A binder at the active site of bacterial thioredoxin has to cover an exposed tryptophan and a shallow, mostly nonpolar surface, while accommodating the backbone groups and charges around them.

The target sequence is: MSDKIANLTNDTFKSTISSATPTLVDFWAPWCGPCKAIAPILEELATELDGKVKITKVNVDDNDAISAEYGIRAIPTMLLFKGGQLVEQFVGMQPKASLKEKLLAKI

The starting antibody Fv is: VH: EVQLVQSGGDLVQPGGSLRLSCAVSGFTISDASMTWVRQAPGRGLEWVSLIYRGGFIYYADSVKGRFTISRDNSKNTLYLQMNSLRVEDTAVYYCARLDGDESLSTMLDYWGQGTLVTVSS VL: DIQMTQSPSALSASVGDRVTITCQASQDVILGVNWYQQKPGKAPKLLIYDTDKLQTGVPSRFSGGGSGTDFTFTISSLQPEDIATYYCHQDDFDPMTFGQGTKVELK

Co-folded model of the target and the binder:
Amino acid sequence: MSDKIANLTNDTFKSTISSATPTLVDFWAPWCGPCKAIAPILEELATELDGKVKITKVNVDDNDAISAEYGIRAIPTMLLFKGGQLVEQFVGMQPKASLKEKLLAKI
Amino acid sequence: EVQLVQSGGDLVQPGGSLRLSCAVSGFTISDASMTWVRQAPGRGLEWVSLIYRGGFIYYADSVKGRFTISRDNSKNTLYLQMNSLRVEDTAVYYCARLDGDESLSTMLDYWGQGTLVTVSS
Amino acid sequence: DIQMTQSPSALSASVGDRVTITCQASQDVILGVNWYQQKPGKAPKLLIYDTDKLQTGVPSRFSGGGSGTDFTFTISSLQPEDIATYYCHQDDFDPMTFGQGTKVELK
């Protein structure tokens, strides 16, 4: 697991998404193929967008309360937060270039 | 020994309904991700529906709203409820286990024997 | 949807021949592809997973390789029991998709 991508839990989620830095949260599970396929893309983006967008993950097997709060019914799903407010949602696999463009448009 | 034993295939008219069953042994269905894949006569494989271990459910666009995947953990059985059937739903339907624990890719490691669904007037 | 295109669609070969099947994805496959063998009237059987790993009990004459958009499946010395249709498969992108199949026949 890259140390550029924090794994959020019930205890750290609220404080992390409250940051003024835009925070992308990837809802995933280890048994989900498309979730594992997007992980390398997110590692690349974490490096390329360092300081601009914080990229984080929530394992839905371990943190069902967060998933329930935001109505996560499909994985992978990524939610973008600014100052604790949800500003964008990405459901399913995302091409790197498209995801990067959309994230940069929201900083 | 892992086995997936299917039943429920039949000849039905367009607009009809059918429930396919896939009884599993050698593993607990609640600990597994399961899928339905179909094969029209003389054609290739087409994914139909998936239920992940955590209960997330997905459907192919061609069947969404008409088919429902479910499982009964007490009977260790996967189901596919097919409603509003169309001629183009005619296929052999396979259940399969989706696996990929420490692997980087996810694969279908065990398959049922298949059951034929024919939709014809 | 990601398209998986196999080549050739069918081939004839003699016992002992080297057989190579290719599978081209319409987008980069990040994790890898799987290969299945289907004999007439039977369910598919997993042979190769994660591009190049043999499933337990699969003879060593079967192999796989490739990356990105280009993947290969090889039978080093065709045996009579290898007469079947072979499918490649990806689950990096929703929905998972299969190649159209390659039918292998004896000459």

All structures here are modelled, and each mutation's effect is inferred from the computed interface rather than measured. Numbering runs sequentially along each chain, not by an antibody scheme, and residues without a chain label are the target's.

At the start, heavy-chain Y52, R53 and F56 gather around target W31. Heavy-chain F56 also reaches V60 and the loop from I72 to I75, where heavy-chain Y58 hydrogen-bonds to the I75 backbone. Light-chain I30, L31 and D92 lie along the target between K36 and I41, and light-chain F93 rests on M93. Each variant is made from, and compared with, the best design so far, which I call the template.

After heavy-chain S33->L and L104->G, the binder is predicted to bind more loosely. The original side chains only graze W31 and K36, respectively, and the variant cannot be placed reliably, so the contacts leave the decline unexplained.

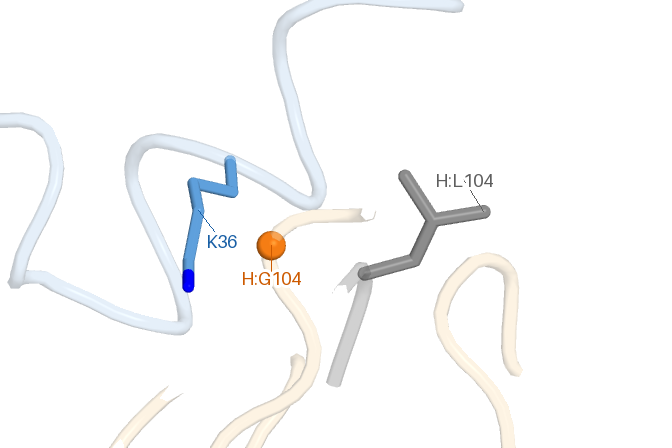
Heavy-chain L104->G is overlaid on the template's pose near target K36, with the old residue gray, the new orange and the target blue. Each close-up shows one of several predicted models, with close polar atoms joined by dashes; only those that persist from model to model count as bonds in the text.

The binder with heavy-chain D101->S and L104->R plus light-chain D92->A is predicted to outbind the template by a wide margin. Heavy-chain R104 hydrogen-bonds to K36 through its backbone, and heavy-chain residue 101 shifts its glancing contact from K36 to P30 and W31. Light-chain A92 skims G33, P34 and A37, where the aspartate pressed on A37. Elsewhere, heavy-chain R53 gains a salt bridge to D61, light-chain L31 picks up G33, and light-chain I30 leaves P40. Shedding carboxylates may make this surface cheaper to bury, though no mutation can be credited alone. All three carry forward.

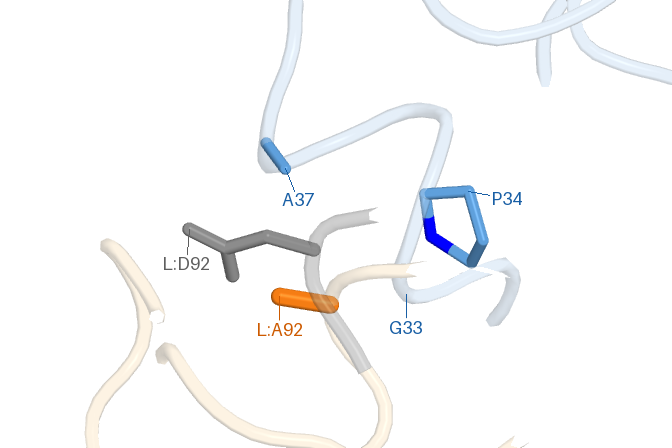
Light-chain D92->A is shown beside target G33, P34 and A37.

For light-chain D91->M and A92->W, predicted affinity falls far below the template's. Both original residues sit lightly against G33 and P34, and the variant has no dependable pose. I suspect there is too little room here for the added bulk.

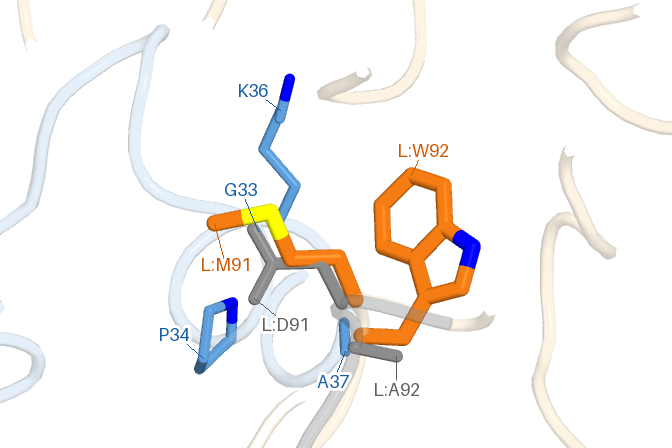
Light-chain D91->M and A92->W are shown with target G33, P34, K36 and A37.

Carrying heavy-chain Y52->D and R104->V, the binder is expected to bind much worse than the template. The tyrosine lies against W31, C32 and I75, and the arginine's backbone bonds to K36. The new contacts are uncertain, but a carboxylate seems a poor substitute for a ring on that nonpolar patch.

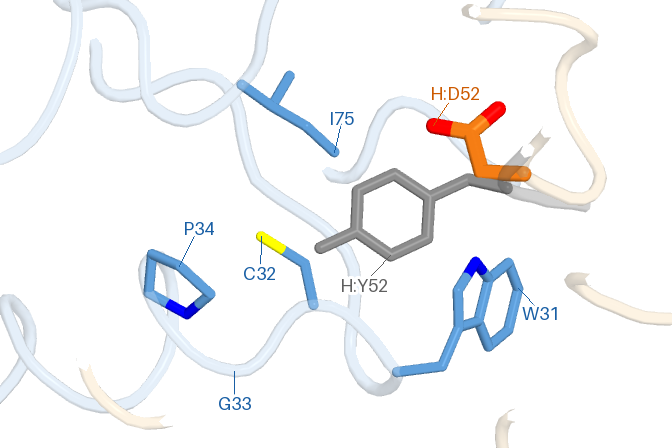
Heavy-chain Y52->D is overlaid on the template's pose near target W31, C32 and I75.

After light-chain L31->Y and F93->S, predicted binding is much looser. The tyrosine keeps K36 and reaches P40, but gives up the leucine's hold on G33 and A37. The serine merely brushes P34 and M93, whereas the phenylalanine sat firmly on M93, and the salt bridge from heavy-chain R53 to D61 disappears. Poorer nonpolar packing is a plausible cause.

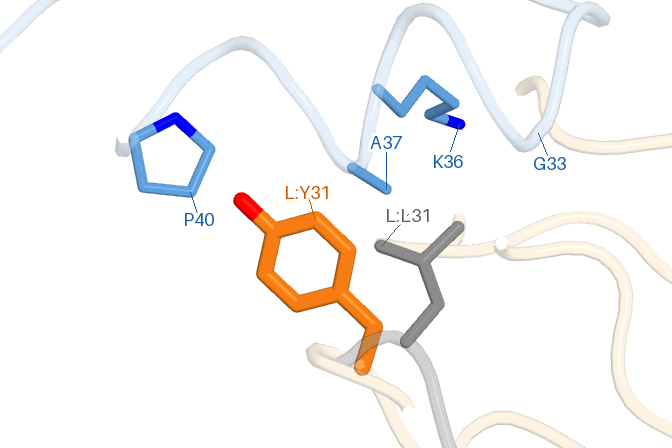
Light-chain L31->Y is shown among target G33, K36, A37 and P40.

The binder with light-chain D91->E, F93->P and D94->A is predicted to underperform the template badly. In the template, both aspartates graze P34 and the phenylalanine covers M93. Losing that cover may matter, but without a trustworthy pose I cannot separate it from the other changes.

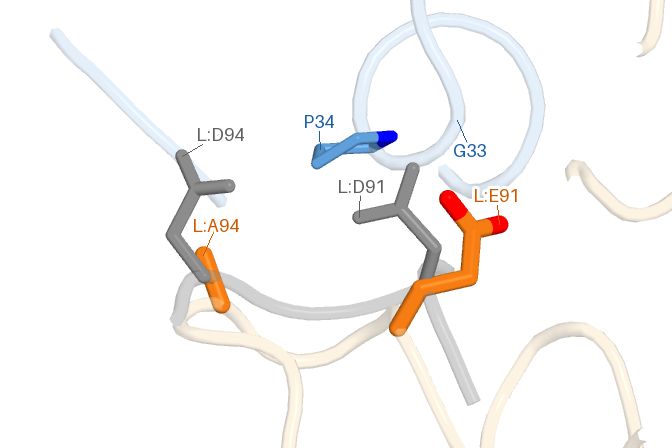
Light-chain D91->E and D94->A are shown near target G33 and P34.

For heavy-chain Y52->F and light-chain L31->V, the computed affinity drops steeply. Both look conservative: one removes a hydroxyl from the ring against W31, C32 and I75, and the other shortens the side chain against G33, K36 and A37. No clear binding mode emerges, so the hydroxyl, the leucine's reach or both may be needed.

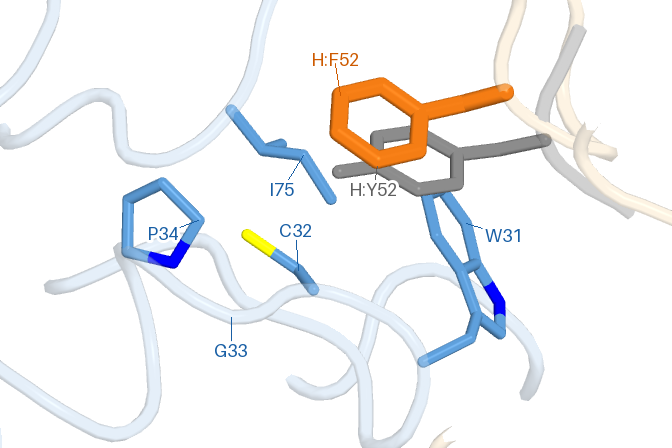
Heavy-chain Y52->F is shown with target W31, C32 and I75.

Carrying heavy-chain S105->A and T106->K, the binder is modelled as binding far worse than the template. The serine only skims K36, while the threonine fits against G33. The variant's placement is unresolved, but a long cation might crowd that close approach or be repelled by K36.

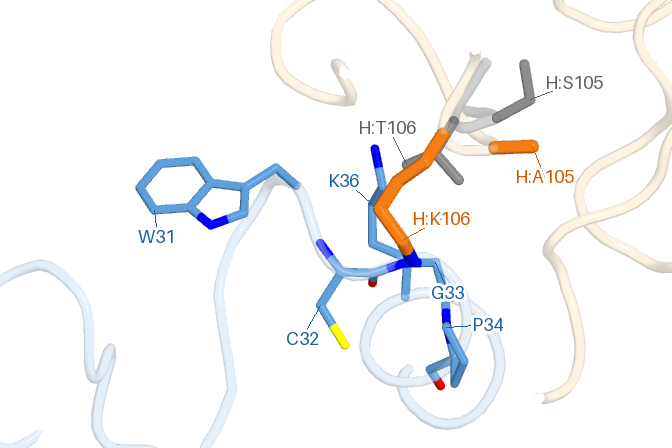
Heavy-chain S105->A and T106->K are overlaid on the template's pose near target G33, P34 and K36.

After heavy-chain F56->P and Y58->K, the binder is expected to hold on less tightly. Proline keeps V60, A74 and I75 but loses I72 and R73, and lysine preserves the bond to the I75 backbone without the tyrosine's packing on A74. The backbones of heavy-chain G54 and I57 gain hydrogen bonds to D61 and R73, respectively, and heavy-chain L98 settles on W31. These gains apparently cannot offset the missing rings and the loss of the salt bridge from heavy-chain R53 to D61.

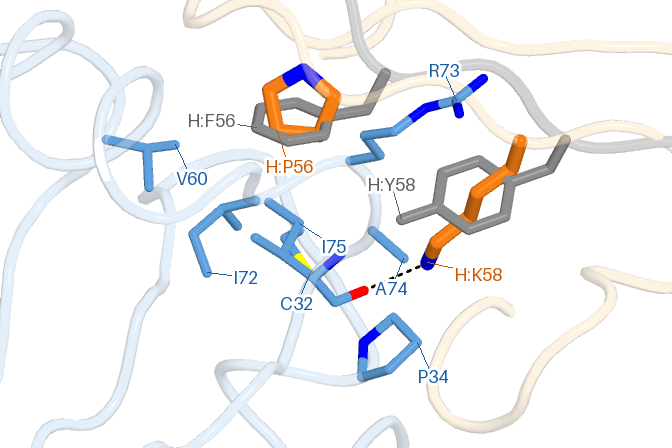
Heavy-chain F56->P and Y58->K are shown with target V60 and I72 through I75.

The binder with heavy-chain D31->K and S33->N is predicted to outbind the template. The asparagine packs against W31, which the serine hardly reached, while heavy-chain position 31 makes no persistent contact before or after. Fuller coverage of the tryptophan is the visible explanation, although the charge reversal could contribute indirectly. Both mutations join the template.

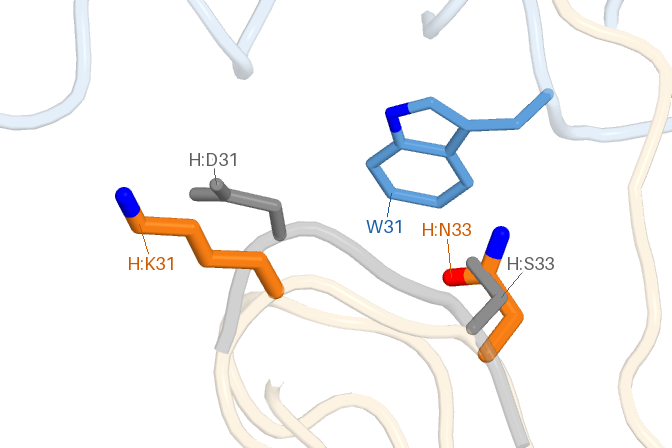
Heavy-chain D31->K and S33->N are shown with target W31.

For heavy-chain Y52->I, R53->I and L98->N, predicted affinity declines sharply. All three original residues border W31, the leucine only faintly, and the arginine also pairs with D61. The variant finds no convincing pose, perhaps because isoleucine offers neither a flat face for the tryptophan nor a charge for the aspartate.

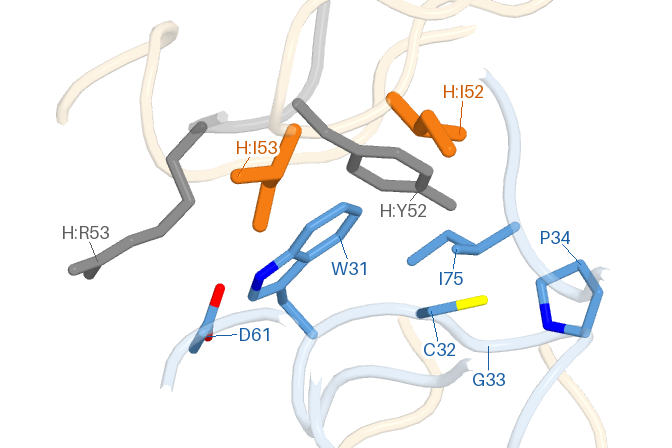
Heavy-chain Y52->I and R53->I are shown with target W31, C32, D61 and I75.

Carrying heavy-chain F56->L and light-chain D94->S, the binder is expected to bind far more weakly than the template. Leucine retains R73 and I75 but loses W31, V60, I72 and A74, while the serine grazes P34 as the aspartate did. Heavy-chain T106 now leans on K36, and heavy-chain R104 loses its backbone bond there. The smaller footprint of the leucine looks the likelier cause.

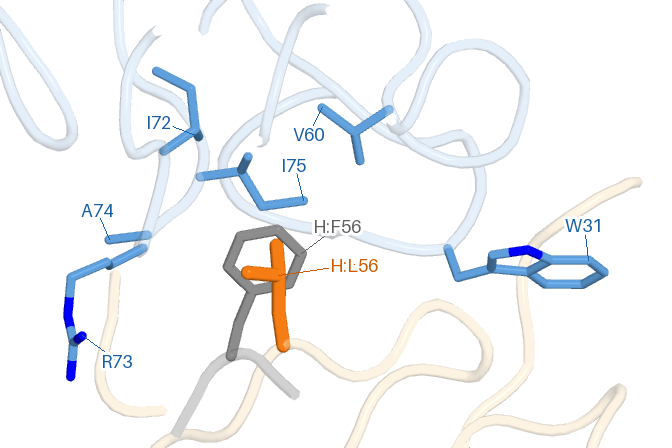
Heavy-chain F56->L is shown between target W31, V60 and I72 through I75.

After heavy-chain F56->N and S105->R, modelled binding is far looser. The new contacts cannot be read with confidence. A small amide probably cannot span the surface from W31 to I75 as the ring does, and the arginine adds positive charge where the serine brushed K36.

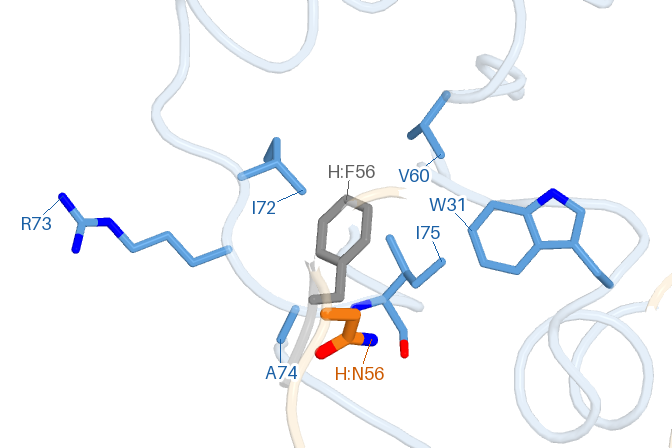
Heavy-chain F56->N is overlaid on the template's pose near target W31, V60 and I72 through I75.

The binder with heavy-chain F56->G and light-chain I30->L is predicted to fall far short of the template. Glycine deletes the ring lying among W31, V60 and the I72 to I75 loop, while leucine reshapes a side chain resting on A37. I suspect the deletion, though there is no reliable pose to confirm it.

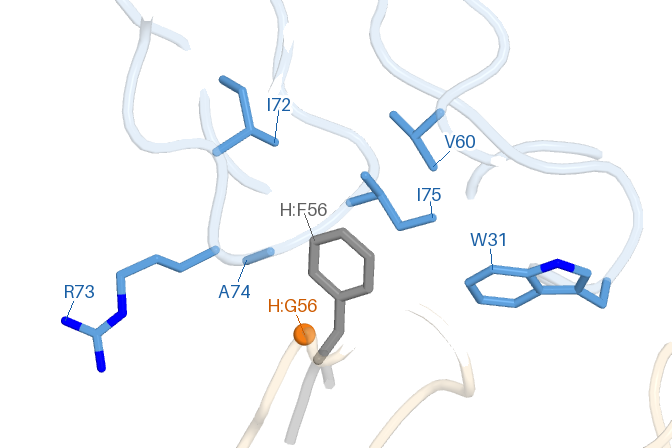
Heavy-chain F56->G is shown with target W31, V60 and I72 through I75.

For heavy-chain R104->K and light-chain D94->P, computed affinity improves on the template. Lysine keeps the backbone hydrogen bond to K36, and proline nestles against P34 and M93, where the aspartate only skimmed P34. A compact nonpolar ring plausibly suits those neighbours better than a carboxylate, although the lysine may share the credit. Both mutations carry forward.

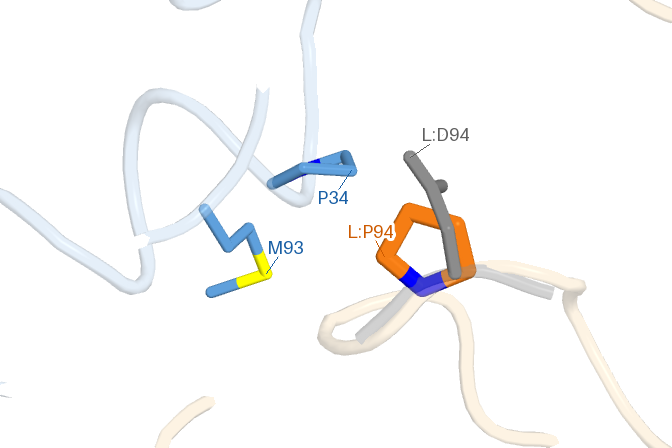
Light-chain D94->P is shown beside target P34 and M93.

Carrying heavy-chain N33->V, Y52->K and S105->Y, the binder is predicted to bind much worse than the template. The first two mutations replace residues seated on W31, and the third adds bulk near K36. The resulting pose is uncertain, but burying a lysine where the tyrosine meets W31, C32 and I75 would probably be costly.

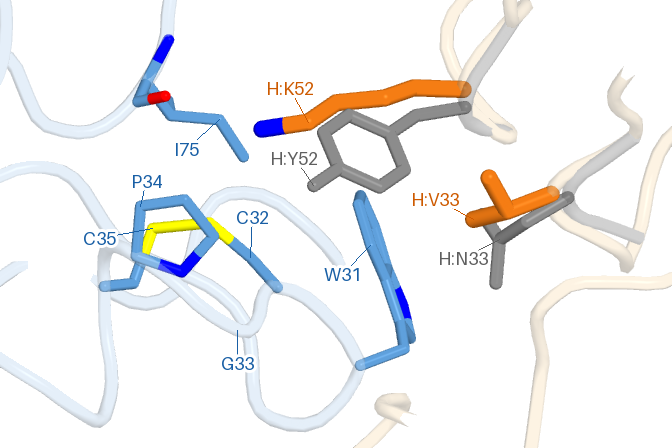
Heavy-chain N33->V and Y52->K are overlaid on the template's pose near target W31, C32 and I75.

The best design overall, predicted to bind far better than the start and with a confidently modelled interface, combines heavy-chain D31->K, S33->N, D101->S and L104->K with light-chain D92->A and D94->P.

Its sequence is: VH: EVQLVQSGGDLVQPGGSLRLSCAVSGFTISKANMTWVRQAPGRGLEWVSLIYRGGFIYYADSVKGRFTISRDNSKNTLYLQMNSLRVEDTAVYYCARLDGSESKSTMLDYWGQGTLVTVSS VL: DIQMTQSPSALSASVGDRVTITCQASQDVILGVNWYQQKPGKAPKLLIYDTDKLQTGVPSRFSGGGSGTDFTFTISSLQPEDIATYYCHQDAFPPMTFGQGTKVELK

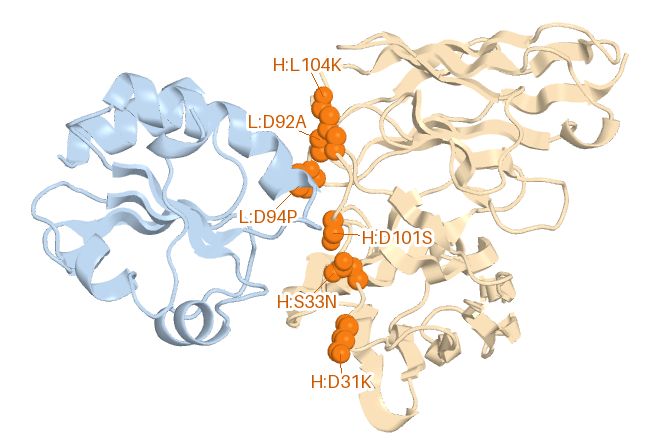
The final complex shows the target in pale blue and the binder in pale orange, with side chains that differ from the start as orange spheres.

The predictions favor an aromatic heavy-chain core: Y52 against target W31 and C32, F56 spanning target W31, V60 and the I72 to I75 loop, and Y58 bonded to the target's I75 backbone. Around it, they favor a modest polar side chain such as asparagine at heavy-chain 33, and arginine at heavy-chain 53 to cover W31 and pair with D61. Target K36 is met by the backbones of heavy-chain G100, S103 and K104, and the favored designs have a long basic residue at that last position.

The light chain does best with fitted nonpolar side chains: light-chain L31 against G33, K36 and A37, a small light-chain A92, and light-chain F93 and P94 over the patch formed by M93 and P34. Every predicted gain removes at least one aspartate, though removing one is no guarantee. Because the mutations all come in groups, these preferences remain inferences, but the predictions argue against replacing heavy-chain Y52 or F56, even conservatively, giving up light-chain F93, or crowding G33 and P34 with bulky or charged side chains.